# Fitting a helical minibinder to a Prevotella DUF4738 protein

The starting design is a 64-residue minibinder with three helices, and it has no well-defined position on its target, a DUF4738 domain-containing protein from an unclassified Prevotella. The target sequence shown may be a single domain of that protein.

Target: MKTRKWLMIAAMGLMLTACQEKKQPYNIIVKKEQAPKSTKTLAIGDYVQKYHVEWLGKDYTITVAAKADSTLDKVSDGTRKYYDNRIALTIDREDGTQFLHREFTKNDFSAHVDAGYLDNSALVGIVYDKIDGDNLTFAVSVGSPDKSSDDYVPLLIKIGRTGSVSVSKDTRLDTSSADEAADEVF

Starting design: NEEELKKKEKEFWRFVRALQFHYQPSKETLEKIADKLWERYKDDPDLEIDYEELMEAVKKAVNQ

Modelled complex:
């Protein structure tokens, strides 16, 4: 009989994302493994995701739209070049009026990412995270444009009840130690 | 061992987040991330894990 410790890890992690809603089916695509031999610039991958949330007693529709933007500096993973993303975050009220519209590029996170790392990174994605107190939170990745890479800096966007926007590192995903809790004095 | 379990949970979610940022990750990308998690946990004496259970947990977390 197997212990349940592994299942406890997975279950605890799933509870962290319980408020996160992701409607689209998982599409597994078999892809030919080859290093590109072309100088063609690639897109990281455009997408639009919508979330319906109850926040502060009201219903909102959140739209996250990621799109390659050829006006931004291109990013290399050492083999291939990529267009960087501009990602739009839109929050609409139930009656269809706009509560917030904000566009992000990687440079919006520059205060939280080492400059050398940032130069070699892209704004890979923004996904809805959860409601934390009065804030909507969104997980952010600045890192490798390679879809198979796990090399990124985890960041957060927080949206306050007045439409205020703040960015920070996502220290919840730091695997270094429990010392992180001590660093959050005050 | 609660502190150690918390660290493993953070590692799991860091890798799952990497998949979530690449909207509709390929089967190959999923397997690469799951293999990294498998290598971290397969020899852990406190865990009894099955690769199939790990893959299902990763898929479930990405789609939730």

All structures and binding effects described here come from computation rather than measurement. Each trial makes one mutation in the current lead, meaning the best binder design so far.

## The first helix

What does R17V do by replacing a long, positively charged side chain with a short, branched one?

It is predicted to diminish binding, and the starting design remains the current lead. Neither version docks reliably, so contacts cannot explain the loss. Valine favors helices less than arginine does, which may contribute.

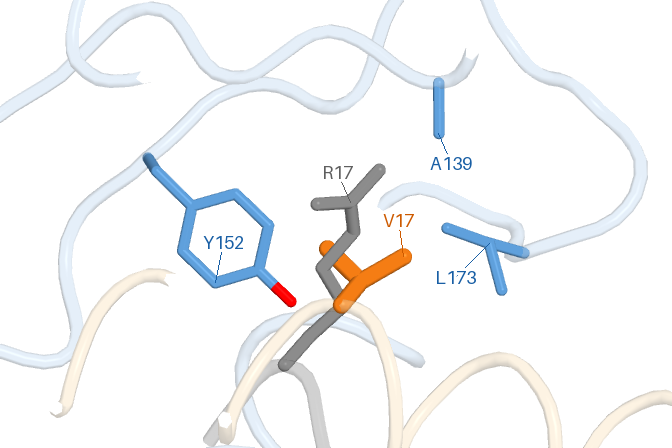
R17V is shown with the old side chain in gray, the new one in orange, and target Ala139, Tyr152 and Leu173 in blue. The close-ups each come from a single predicted structure, whose polar contacts are dashed; a bond that most other predictions lack is treated as absent in the text.

How does E9V fare, with valine in place of an acidic residue earlier in the helix?

The variant is predicted to bind worse and is set aside. The binder's placement is uncertain before and after, so a cost from lost charge or a less stable helix is only conjecture.

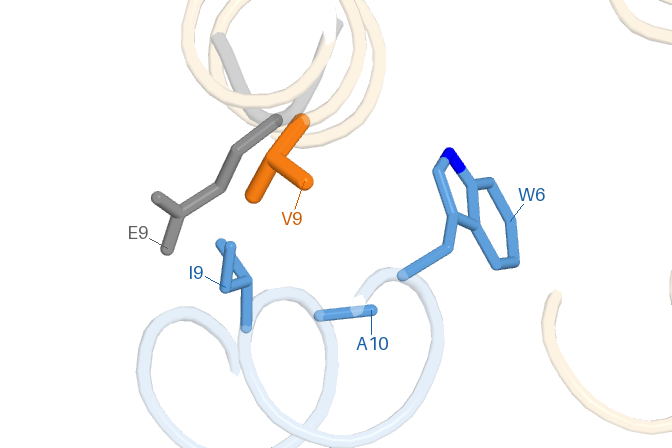
E9V is shown with target Trp6, Ile9 and Ala10.

What happens when Y23M exchanges the aromatic ring at the helix's end for a flexible chain?

The mutation is predicted to be deleterious, so the binder keeps Tyr23. Methionine is hydrophobic but lacks tyrosine's flat face and hydroxyl. Without a dependable pose, there is no telling which difference matters.

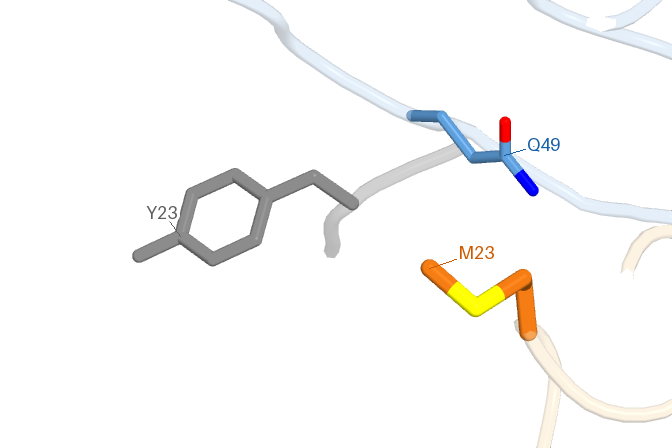
Y23M is shown with target Gln49.

What comes of trimming a mid-helix arginine to a methyl group with R14A?

Predicted binding is worse, and the binder keeps Arg14. Again, neither design settles on the target. Alanine suits helices well, which suggests that the arginine's reach or charge is what is missed.

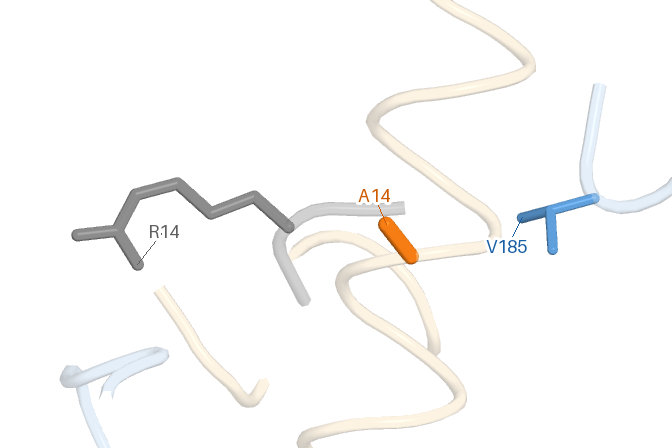
R14A is shown with target Val185.

## The second and third helices and the loop after the first

How does the design respond to A34G, which removes a methyl group from the second helix?

It is predicted to bind better and becomes the current lead. The binder now takes up a pose, although its Gly34 has no consistent contact with the target. Glycine usually destabilizes helices, but here it might let them fit together differently. Any such benefit would be indirect.

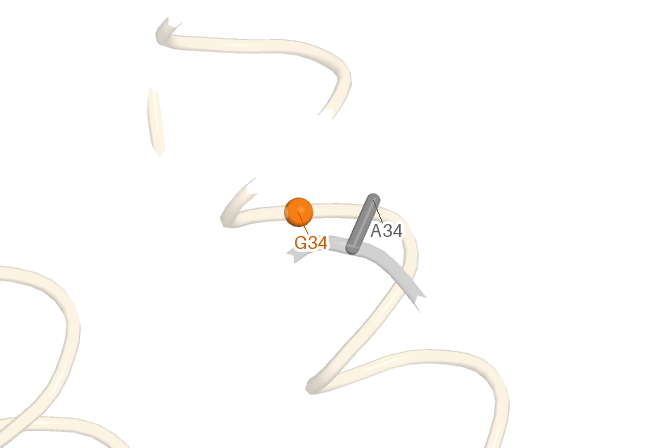
A34G is shown with no target residue near enough to draw.

What does K60M do by making a third-helix lysine hydrophobic?

It is predicted to boost binding greatly and joins A34G in the current lead. The old lysine only grazes target Leu14, and the methionine has no steady partner on the target.

The larger change is a shift in pose. Binder Lys10 leaves target Arg172, hydrogen-bonds to the backbone of target Glu180 and rests against target Ala182, as does binder Trp13. Meanwhile, binder His22 and Tyr23 part from target Val124 and Tyr47, respectively. The gain plausibly comes from reseating the first helix against the loop near the target's C-terminus.

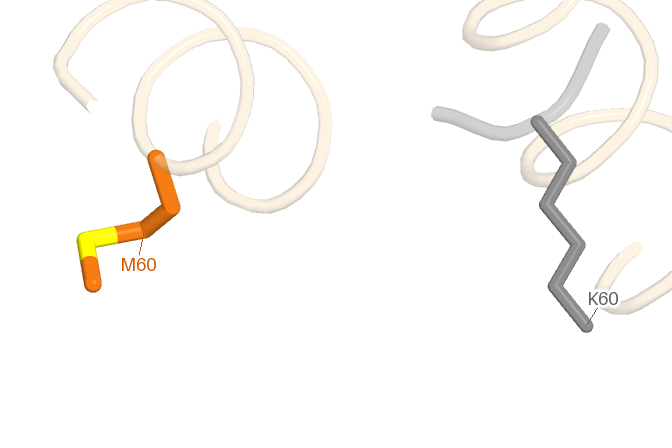
K60M is shown with no target residue within drawing range.

What follows when K59E reverses the charge at the neighboring position?

The variant is predicted to bind worse and is dropped. Neither side chain holds a steady contact with the target, yet the pose moves. Binder Lys10 loses its hydrogen bonds to the backbone of target Ser177 and Glu180, along with its packing against target Ala182. This loosening of a distant contact probably underlies the loss.

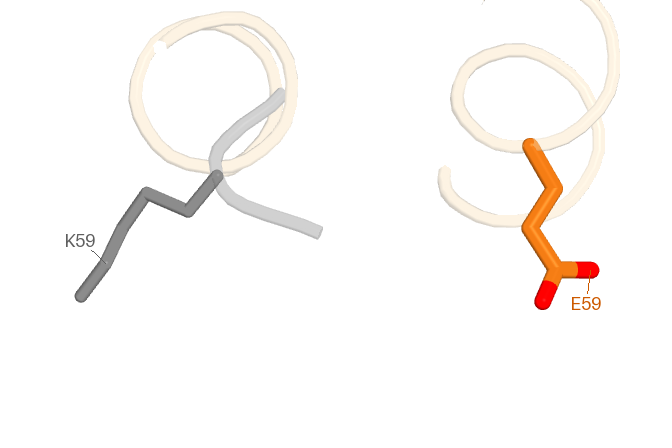
K59E is shown without target residues, none being close enough.

What is the effect of Q24N, which shortens a loop side chain by one methylene?

It is predicted to be strongly deleterious, so the current lead stands. Binder Gln24 lies against Tyr47 and Gln49 on a target strand, whereas the asparagine variant has no reliable placement at all. Both residues carry an amide, so glutamine's extra reach, or the loop shape it permits, seems to matter.

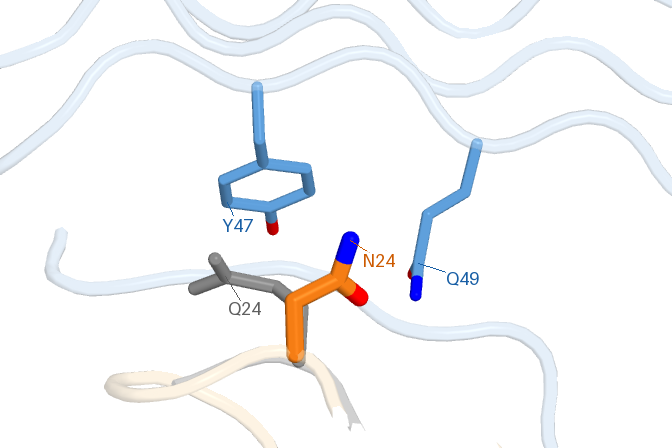
Q24N is shown with target Tyr47 and Gln49.

How does E31F fare, putting an aromatic ring on the second helix?

It is predicted to diminish binding and is not kept. Binder Glu31 rests against target Phe186, so pairing two rings might look attractive, but the new phenylalanine finds no lasting contact. The pose shifts, taking binder Lys10 and Trp13 off target Ala182 and breaking that lysine's hydrogen bond to the backbone of target Glu180. These are the contacts that appear with K60M, which supports their importance.

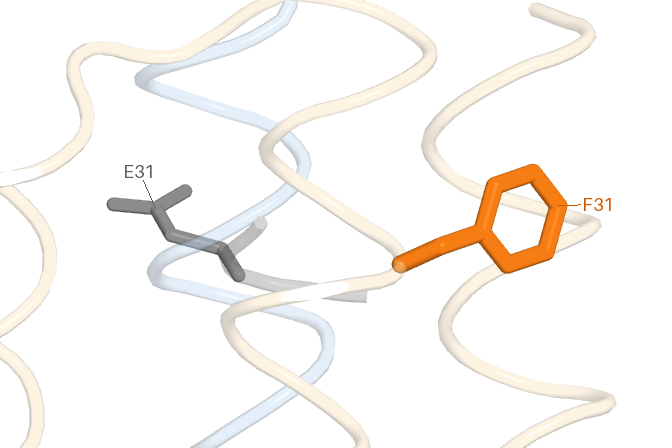
E31F is shown with no target residue close enough to include.

## The first helix and the target's loops

What happens when F15R replaces a first-helix ring with a positive charge?

The mutation is predicted to be beneficial and enters the current lead beside A34G and K60M. The old phenylalanine lies against target Asp150 but cannot balance its charge. Arginine keeps that packing and adds a salt bridge, a likely source of the gain.

Elsewhere, binder Lys10 gains packing against target Asp174, and binder Tyr51 hydrogen-bonds to the backbone of target Lys147. There are possible costs too: binder Glu11 comes near the like charge of target Asp150, and binder Arg14 loses a hydrogen bond to the backbone of target Tyr152.

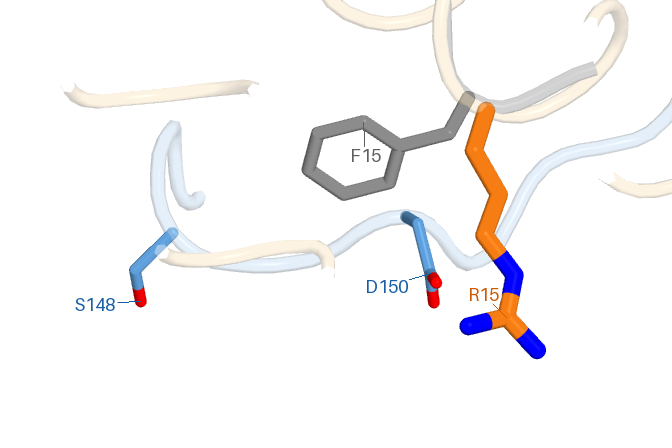
F15R is shown with target Ser148 and Asp150.

What does A18K do by adding a long, charged side chain one turn farther along?

The variant is predicted to bind worse, so the binder keeps Ala18. The alanine sits against target Asp150 and Tyr152. Lysine retains the tyrosine contact and hydrogen-bonds to the backbone of target Ser144, Asp146 and Ser149.

However, binder His22 loses its hydrogen bonds to target Asp146 and Lys147 while picking up target Val124, and binder Lys10 leaves target Thr175. The new lysine appears to compete with the histidine for the same loop, so its bonds come at a neighbor's expense.

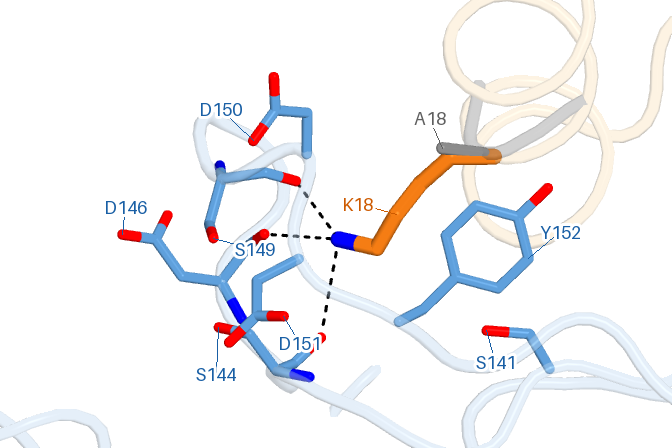
A18K is shown with target residues including Ser144, Asp146, Ser149, Asp150 and Tyr152.

How does R14K fare, exchanging one positive side chain for another?

It is predicted to be roughly neutral, and the current lead is unchanged. Binder Arg14 lies along target Tyr152 and Leu173 and hydrogen-bonds to the backbone of target Asp150. Lysine preserves the packing, adds target Pro154 and bonds to the backbone of target Tyr152 instead. The binder's own backbone bond to that tyrosine persists, and binder Glu11 is no longer close to target Asp150. Either long, positive side chain seems able to do the job.

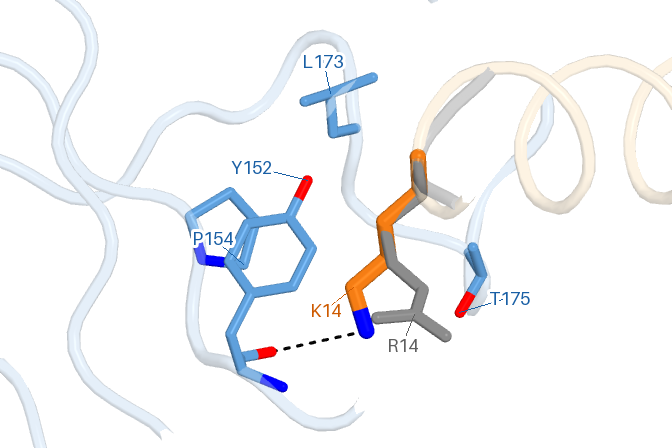
R14K is shown with target Tyr152, Pro154, Leu173 and Thr175.

What about R14I, with a branched hydrocarbon at the same position?

Predicted binding is far worse, and the mutation is discarded. The binder no longer has a well-defined pose, so none of the arginine's contacts with target Asp150, Tyr152 and Leu173 can be assumed to survive. Together with the alanine and lysine trials, this suggests a need for a long chain that packs and also ends in a charged hydrogen-bond donor.

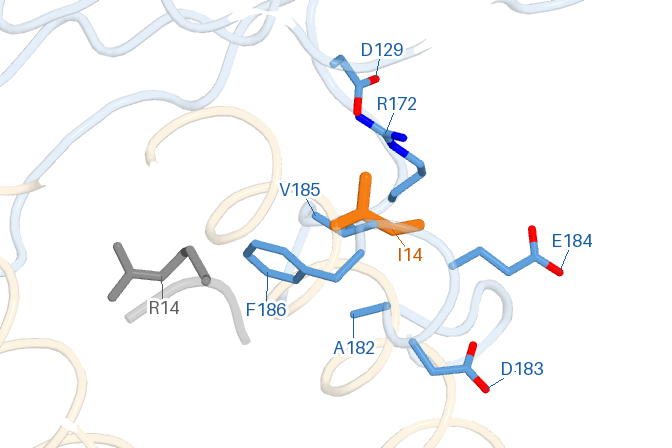
R14I is shown with target residues including Asp129, Arg172 and Phe186.

What results from K7L, which removes a charge near the start of the helix?

Predicted binding is about the same, and the binder retains Lys7. Both side chains rest against target Ser177 and Ala178, so this contact probably depends little on charge. Binder Lys10 gains a hydrogen bond to the backbone of target Thr171, and binder Arg17 meets target Ala139, without an evident net benefit.

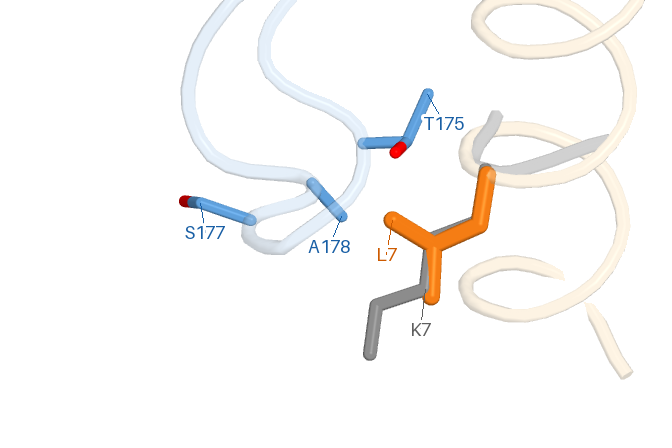
K7L is shown with target Thr175, Ser177 and Ala178.

How does Y23D, a short acid at the helix's end, affect the design?

It is predicted to diminish binding sharply and is not carried forward. In the current lead, binder Tyr23 leans on target Lys147. Aspartate could in principle pair with that lysine, but the variant fails to dock reliably. Since methionine also fares worse here, the broad ring may offer packing that neither replacement supplies.

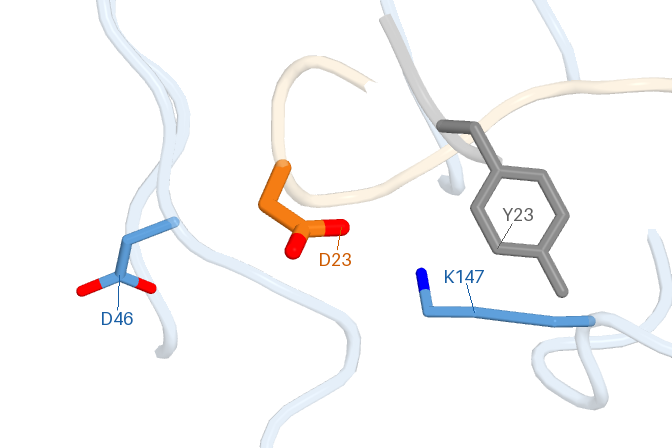
Y23D is shown with target Asp46 and Lys147.

What does A18S do by adding a single hydroxyl group?

The variant is predicted to bind far worse, and alanine stays. Serine still touches target Asp150 and Tyr152, but the pose shifts. Binder His22 and Tyr51 lose hydrogen bonds to the backbone of target Ser149 and Lys147, respectively. Binder Arg14 regains its bond to the backbone of target Tyr152, and binder Glu11 moves away from target Asp150, apparently without compensating.

Size alone cannot explain this, because the larger lysine costs less. A small, nonpolar, helix-favoring residue may fit best, with serine too short to carry its polar group to the partners that lysine reaches.

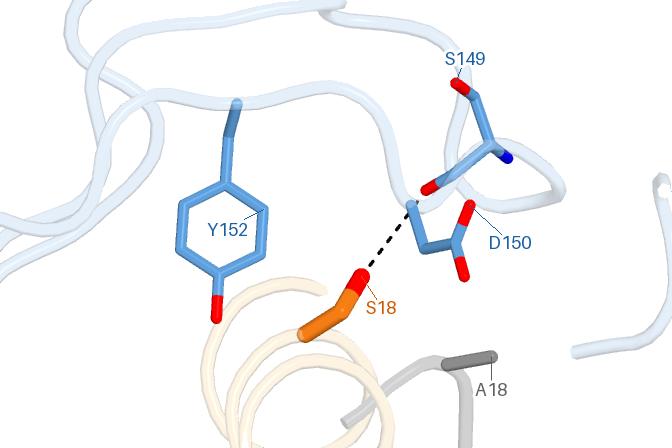
A18S is shown with target Ser149, Asp150 and Tyr152.

What happens when H22L trades a polar ring late in the helix for a hydrophobic side chain?

The mutation is predicted to be deleterious, so the current lead holds. Binder His22 hydrogen-bonds to the backbone of target Asp146 and Ser149, and its own backbone bonds to target Lys147. Leucine keeps only the packing against that lysine, and its side chain cannot form hydrogen bonds, which likely explains much of the loss.

Binder Arg15 and Tyr23 also lose packing against target Asp150 and Lys147, respectively. Binder Lys10 trades packing on target Asp174 for contacts with target Thr171 and Ser177, and binder Arg17 reaches target Ala139, but these seem insufficient.

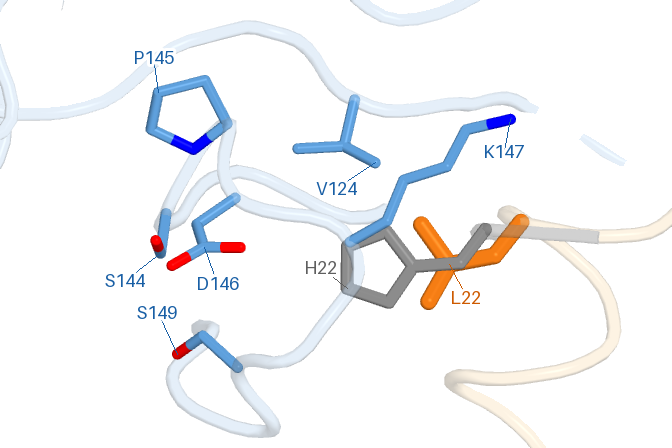
H22L is shown with target residues including Asp146, Lys147 and Ser149.

## The whole interface

The best design overall carries F15R, A34G and K60M. It is predicted to bind far better than the starting design, and its interface is modelled with confidence.

Final design: NEEELKKKEKEFWRRVRALQFHYQPSKETLEKIGDKLWERYKDDPDLEIDYEELMEAVKMAVNQ

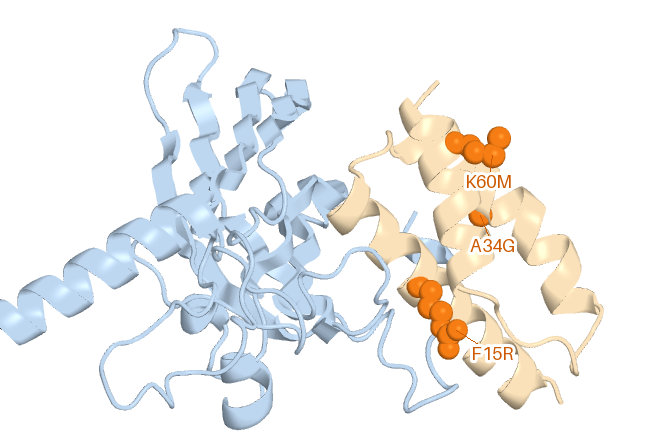
The final complex is shown with the target in pale blue, the binder in pale orange, and the side chains changed by F15R, A34G and K60M as orange spheres.

The predictions favor a binder whose first helix carries most of the interface. Facing the target from Asp146 to Tyr152, they favor a long, positive residue at binder position 14, arginine at 15, alanine at 18, a hydrogen-bonding histidine at 22 and tyrosine at 23. Glutamine is preferred at binder position 24, where it reaches target Tyr47, while position 7 accepts either lysine or leucine.

Other modelled contacts look worth preserving, though no trial mutates them directly. Binder Lys10 bonds to the backbone of target Asp174 and Glu180, binder Phe21 covers the strands around target Val127 and Ala139, and binder Tyr51 bonds to the backbone of target Lys147 and Ser149. The predictions also favor keeping binder Arg17, which pairs with target Asp129, and binder Glu31, which meets target Phe186. Away from the interface, they prefer binder Gly34, Lys59 and Met60, probably for their influence on the pose.

The changes to avoid, by these predictions, are shortening the side chains at binder positions 23 and 24, putting purely hydrophobic residues at 14, 17, 22 or 31, and adding polar groups at 18 that disturb neighboring hydrogen bonds to the target's loop backbone.